Scientist: The binder covers a surface of strands and neighboring helices on an Hsp20/alpha crystallin family protein from Bacillus sp. B1-b2.

The target is: MVNDHFHLIEKWLQNQSLDPLTSLLDITEFRIDLYESEQEYFIEVLLPSSTENIFLLVEDKTLHIQINTNLNNILEEKNRSILFPIDICNKVLKTDYPRSILEISISKNKYLPTHQNSWQIKC

The starting nanobody, numbered sequentially along its chain, is: QVQLVESGGGLVRTGGSLRLSCAASGSISSDVWFKWYRQAPGLQREWIATILSKDITIYASSVEGRFTGSRENEETVYLYLNNLEPEDTAVYYCEVYNPATYERYWGQGTQVTVSS

Predicted structure:
């Protein structure tokens, strides 16, 4: 089952990478990199230095990422949405923002103790 | 296709309030987000709020605490503008954004003018 599991993970990652819309969104919005382990999904978001606000919303299988930037008083909102193979509602979601990269991990198996579907990070 | 109509703009004194509305018509998904932008003369368009649902609205720091967004239904949102200042003078635009398709539709705007 491990080999079959890794093949499914690899297909999901390939579908995200090879979609022409995904390549365009890396340029027009912001770059994301997707990784997966047995227990978690990992998303790395390359943030512009002008990032003011990051909003995350989970709806069923989808993670929505909204980034708001302010560069020389030019305010922009950029968005990416990631469709996962499983329902990620109320799964444990953790964020870490050491510098210019937002790291998001989503547990495949562990649930939050209270219902939560949105997160906001002010920078 | 989707058509948007903003309304509720006008002339108010400093410290005044207005309610803007945005009504969408046409083929609209229930999962769309409504966004408010404004553009003052000679400046670039500025994002001010995103209304994701009846319970979730995100604000730009420049308007947080003074402006309140609300969603009446899948096709209509409001923006309550309170404690208005001359710097809030702008054309206010509504955008419908589909987060699944990345499609965006804009209205033609409504003018808000704040006099001293």
């Amino acid at each position: 089952m491990v080999n079959d599991h890794f093949h499914l993970i690899e297909k999901w990652l390939q579908n995200q990478s090879l979609d022409p819309l995904t390549s365009l969104l890396d340029i027009t919005e912001f770059r994301i990199d997707l990784y997966e382990s047995e227990q978690e999904y990992f998303i790395e978001v390359l943030l512009p230095s002008s990032t003011e606000n990051i909003f995350l919303l989970v709806e069923d299988k989808t993670l929505h990422i909204q980034i708001n930037t302010n560069l020389n008083n030019i305010l922009e909102e950029k968005n990416r949405s990631i469709l996962f193979p499983i329902d990620i509602c109320n799964k444990v979601l953790k964020t870490d923002y050491p510098r210019s990269i937002l790291e998001i991990s989503i547990s495949k198996n562990k649930y939050l103790p209270t219902h939560q579907n949105s997160w906001q990070i002010k920078c | 296709q989707v058509q948007l109509v903003e309304s509720g703009g006008g002339l108010v004194r400093t410290g005044g309030s207005l309610r803007l509305s945005c009504a969408a018509s046409g083929s609209i998904s229930s999962d769309v987000w409504f966004k408010w932008y404004r553009q003052a003369p000679g400046l670039q368009r500025e994002w001010i709020a995103t209304i994701l649902s009846k319970d979730i609205t995100i604000y730009a720091s420049s308007v947080e605490g003074r402006f309140t967004g609300s969603r009446e239904n899948e096709e209509t949102v409001y923006l309550y503008l309170n404690n208005l200042e001359p710097e809030d003078t702008a054309v206010y635009y509504c955008e419908v954004y589909n987060p699944a398709t990345y499609e965006r539709y804009w209205g033609q705007g409504t003018q808000v003018t704040v006099s001293s």

Colleague: Its CDR2 lies against target Phe55, its CDR3 reaches His64 and helical Leu21 and Leu25, and its Lys35 pairs with Glu77. All structures and outcomes here are computed, not measured.

Scientist: What does the substitution T50N do in CDR2?

Colleague: The predicted effect is negative. Binder Thr50 hydrogen-bonds to target Glu77, whereas the asparagine candidate cannot be placed reliably. An amide may have the wrong reach to replace that hydroxyl.

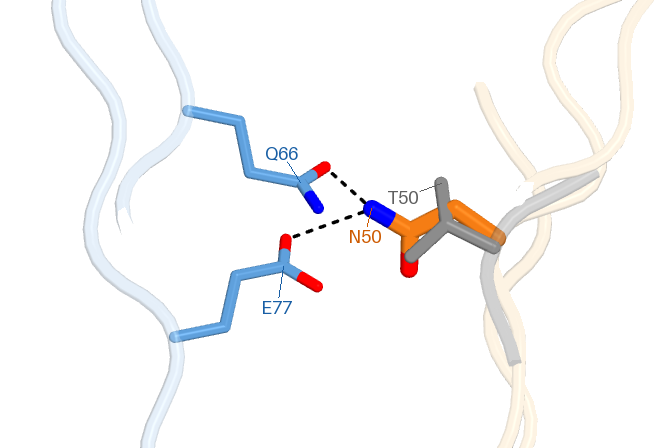
T50N near target Gln66 and Glu77, with the old side chain gray, the new one orange and target residues blue. Here and below, any dashes link polar atoms that lie close in one sampled model; the text goes by what most predictions agree on, which may be fewer bonds.

Scientist: And L52F, in the same loop?

Colleague: That is computed to be favorable, and it becomes the incumbent. Leucine touches target Phe55; phenylalanine also reaches Leu57, probably covering this hydrophobic patch more fully. Binder Thr50 gains a hydrogen bond to Gln66, and at Glu77 a salt bridge from binder Arg104 appears while Trp47's hydrogen bond disappears.

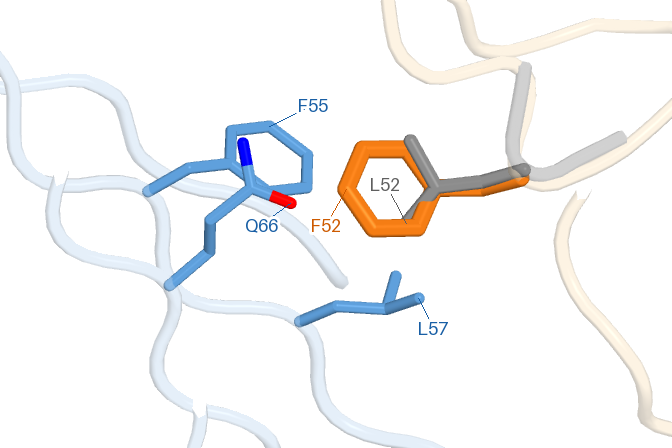
L52F beside target Phe55, Leu57 and Gln66.

Scientist: How about T50L with Y97F in CDR3?

Colleague: The predicted effect is strongly negative, with no dependable binding arrangement. Leucine cannot make Thr50's hydrogen bonds to target Gln66 and Glu77, and binder Tyr97, which rests against Asn79, loses its hydroxyl. Either substitution could be responsible.

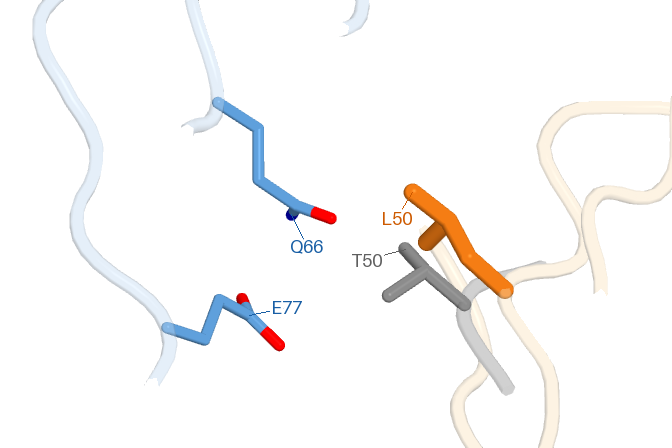
T50L near target Gln66 and Glu77.

Scientist: What about Y102W in CDR3?

Colleague: It is computed to be highly unfavorable. Binder Tyr102 lies against target Leu25 and Arg80 and hydrogen-bonds to the Ser81 backbone. Tryptophan leaves the placement uncertain, perhaps because it is bulkier and lacks the hydroxyl.

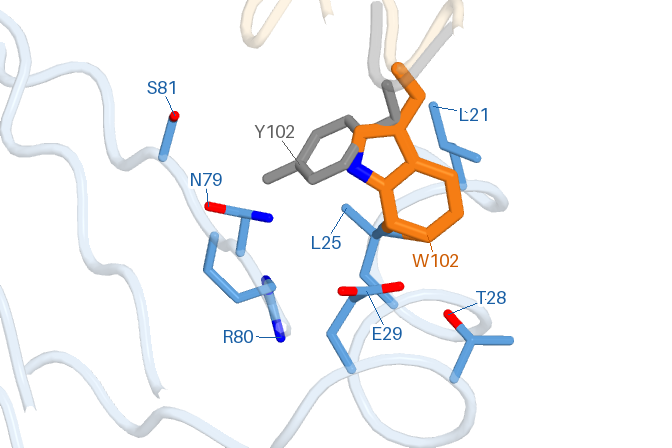
Y102W among target Leu21, Leu25, Arg80 and Ser81.

Scientist: How does T50H fare?

Colleague: Its predicted effect is sharply negative, and no trustworthy complex emerges. Histidine can form hydrogen bonds, but its ring may not fit where threonine meets target Gln66 and Glu77.

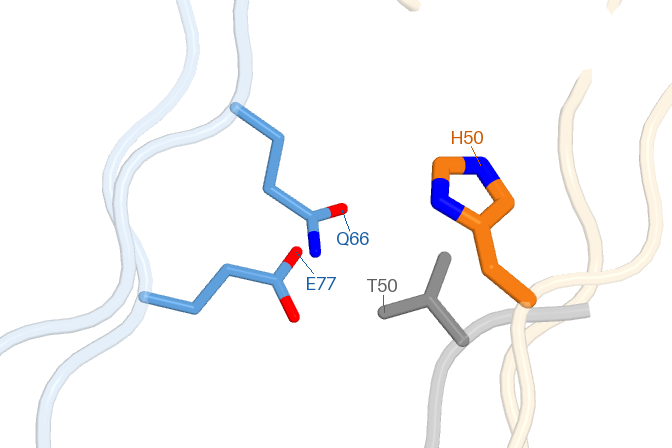
T50H beside target Gln66 and Glu77.

Scientist: What happens with F52W?

Colleague: The computed effect is about neutral, so Phe52 stays. Tryptophan keeps target Phe55 and Leu57 and adds Leu56, while binder Trp47 gains Gln66. However, binder Ile56 leaves Phe55 and binder Glu64 loses its salt bridge to Lys122. The gains and losses may cancel.

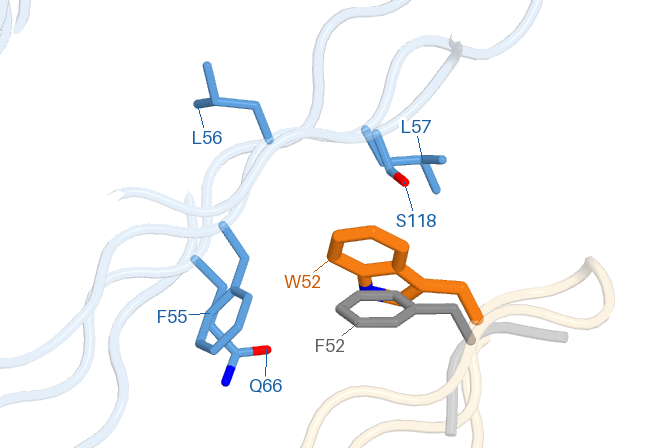
F52W near target Phe55, Leu56 and Leu57.

Scientist: And I58G, also in CDR2?

Colleague: This candidate is computed to be unfavorable. Isoleucine sits against target Phe55, which glycine hardly reaches, and binder Ile56 loses that ring too. A new hydrogen bond from binder Lys35 to Asn79 apparently cannot offset the lost hydrophobic cover.

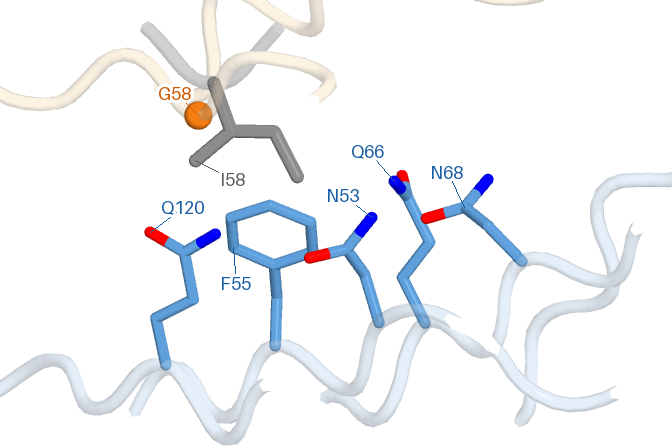
I58G near target Phe55, Gln66 and Asn68.

Scientist: Suppose K35E in CDR1 comes with Y102F?

Colleague: Together their predicted effect is very negative, and the docking becomes unreliable. Binder Lys35 forms a salt bridge with target Glu77, which glutamate would likely repel. Phenylalanine lacks the hydroxyl that may link Tyr102 to the Ser81 backbone. Their shares cannot be separated.

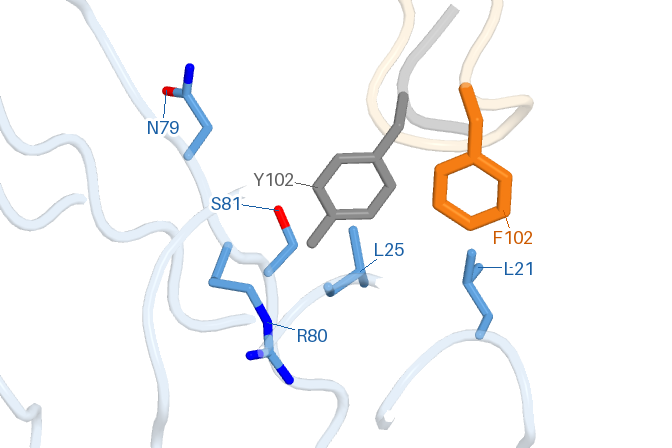
Y102F laid onto the earlier design's pose, near target Leu25, Arg80 and Ser81.

Scientist: What does A100Y do in CDR3?

Colleague: The predicted effect is positive, making this the incumbent, with Phe52 retained. Alanine has no lasting target contact. Tyrosine rests against Thr62 and His64 and hydrogen-bonds to Glu59 and His64, so a ring with a polar tip seems to suit this spot. Binder Trp47 also gains a backbone hydrogen bond with Leu75.

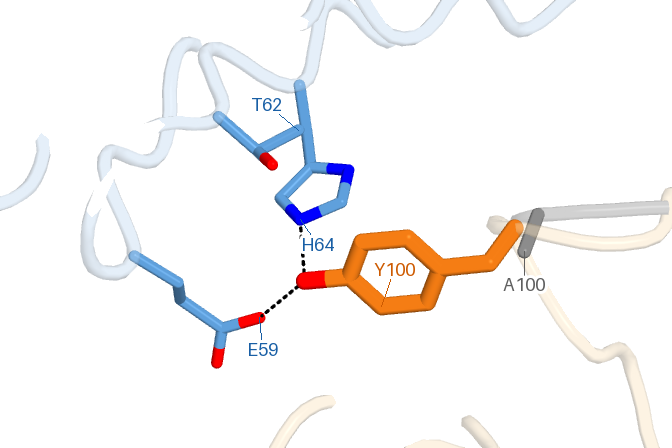
A100Y beside target Glu59, Thr62 and His64.

Scientist: And Y102W on this background?

Colleague: Again it is computed to be strongly unfavorable. Binder Tyr102 now holds steadily only to target Leu25, yet tryptophan still leaves the complex poorly defined. That suggests shape matters here beyond the earlier hydrogen bond.

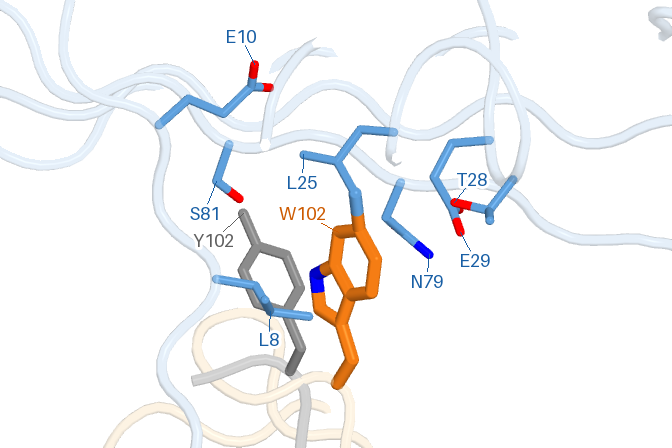
Y102W near target Leu25, Thr28, Glu29 and Ser81.

Scientist: What about P99S in that loop?

Colleague: It has a negative predicted effect. Serine keeps proline's backbone hydrogen bond to target Ser81 but loses its contact with His64. Binder Tyr100 also lets go of Glu59 and His64, so proline's rigidity may help position its neighbor.

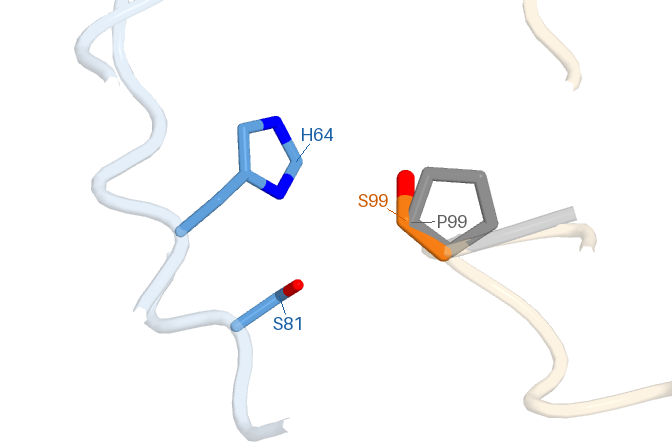
P99S near target His64 and Ser81.

Scientist: How does T50S compare?

Colleague: It is computed to be unfavorable. In the incumbent, Thr50 hydrogen-bonds to target Gln66; serine bonds to Glu77 instead. Binder Trp47 also bonds to Glu77 and gives up its backbone link to Leu75. Threonine's methyl group may help aim the hydroxyl.

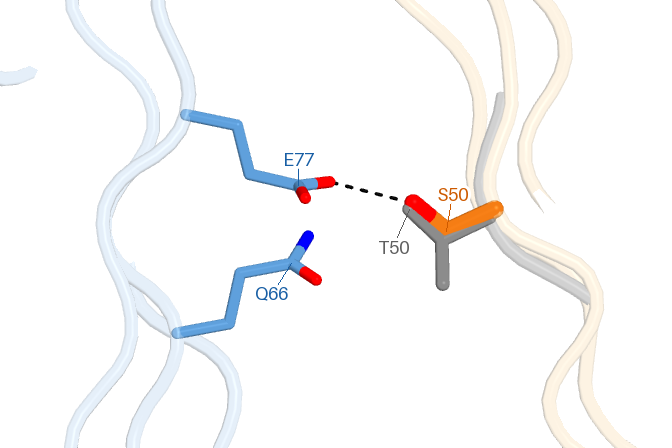
T50S near target Gln66 and Glu77.

Scientist: What of Y100E with Y102I?

Colleague: The pair's predicted effect is heavily negative. Glu100 abandons tyrosine's contacts with target Glu59, Thr62 and His64 and only grazes Leu21, possibly repelled by Glu59. Ile102 keeps Leu25 and adds Leu21, but binder Pro99 loses its bond to Ser81, among other changes. Neither substitution can be blamed alone.

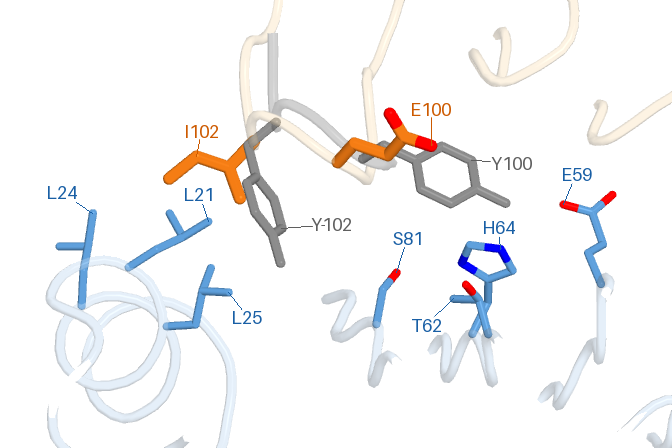
Y100E and Y102I near target Leu21, Leu25, Glu59, Thr62 and His64.

Scientist: And Y102N by itself?

Colleague: That one is computed to be unfavorable. Asparagine loses tyrosine's hold on target Leu25 and just brushes Leu21; a small amide probably covers these leucines poorly. Hydrogen bonds from binder Trp47 to Leu75 and binder Ser61 to Glu52 also disappear.

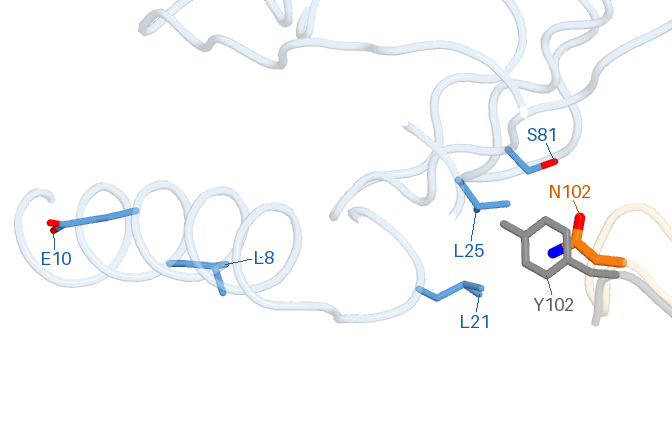
Y102N near target Leu21, Leu25 and Ser81.

Scientist: What does I58L change?

Colleague: The predicted effect is essentially neutral, and the incumbent keeps Ile58. Both side chains contact target Phe55, though binder Ser61 loses its bond to Glu52. Hydrophobic bulk seems to matter more here than branching.

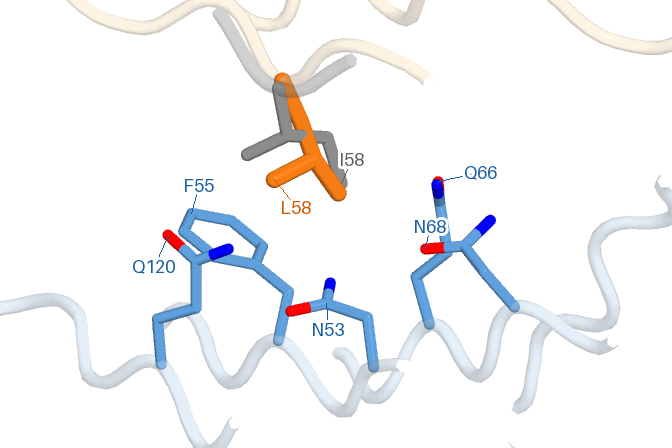
I58L near target Phe55, Gln66 and Asn68.

Scientist: How about W33N in CDR1 with R104M in CDR3?

Colleague: The combination is computed to be favorable and becomes the incumbent. Asn33 scarcely touches target His64, where tryptophan rested, and Met104 has no stable contact in place of arginine's salt bridge to Glu77. Those losses do not explain the gain, but the binder also shifts. Its Phe52 gains His64, Trp47 gains Gln66 and Lys35 hydrogen-bonds to Asn79, while Phe52 and Ile56 leave Phe55 and Trp47 releases Leu75. The new seating may be what helps, though neither substitution can take the credit alone.

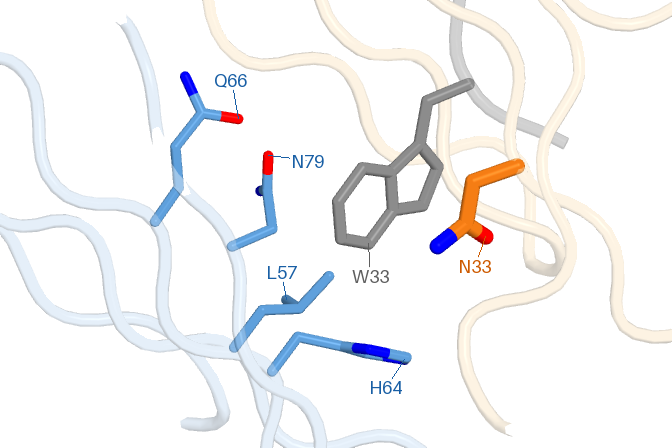
W33N near target Leu57, His64, Gln66 and Asn79.

Scientist: Which design is best overall?

Colleague: The one carrying W33N, L52F, A100Y and R104M. Against the start, the predicted effect is strongly positive, and its interface is modelled with confidence.

Its sequence is: QVQLVESGGGLVRTGGSLRLSCAASGSISSDVNFKWYRQAPGLQREWIATIFSKDITIYASSVEGRFTGSRENEETVYLYLNNLEPEDTAVYYCEVYNPYTYEMYWGQGTQVTVSS

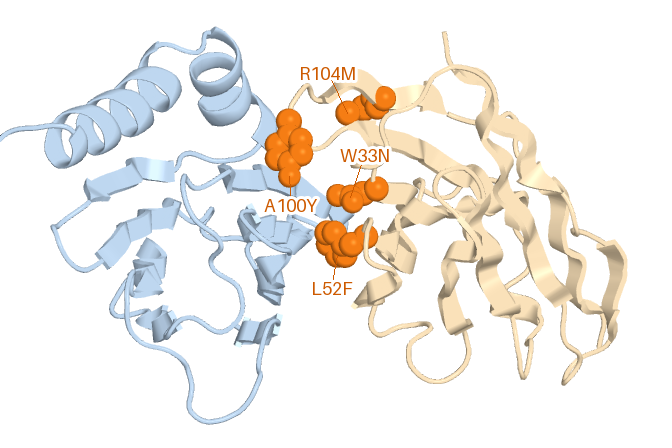
The final complex, with the target pale blue, the binder pale orange and side chains that differ from the start as orange spheres.

Scientist: So what does this target want from a binder?

Colleague: The predictions favor hydrophobic cover for its strands: an aromatic at binder position 52 against target Leu57 and His64, and an aliphatic side chain at 58 beside Trp47 on Phe55. They favor threonine at 50, bonding to Gln66, and retain Lys35, paired with Glu77. In CDR3 they favor Pro99 against His64, Tyr100 at Thr62, and Tyr102 against Leu25, bonding to the backbone from Asn79 to Ser81. Asn33 and Met104 are supported only as a pair.

They argue against replacing Thr50 or Tyr102 with larger or smaller residues, putting glycine at 58, or exchanging Pro99 for serine. Acidic side chains near target Glu77 or Glu59 also look risky, although that evidence comes only from paired substitutions, and binder Glu95 remains close to Glu77 in the best design.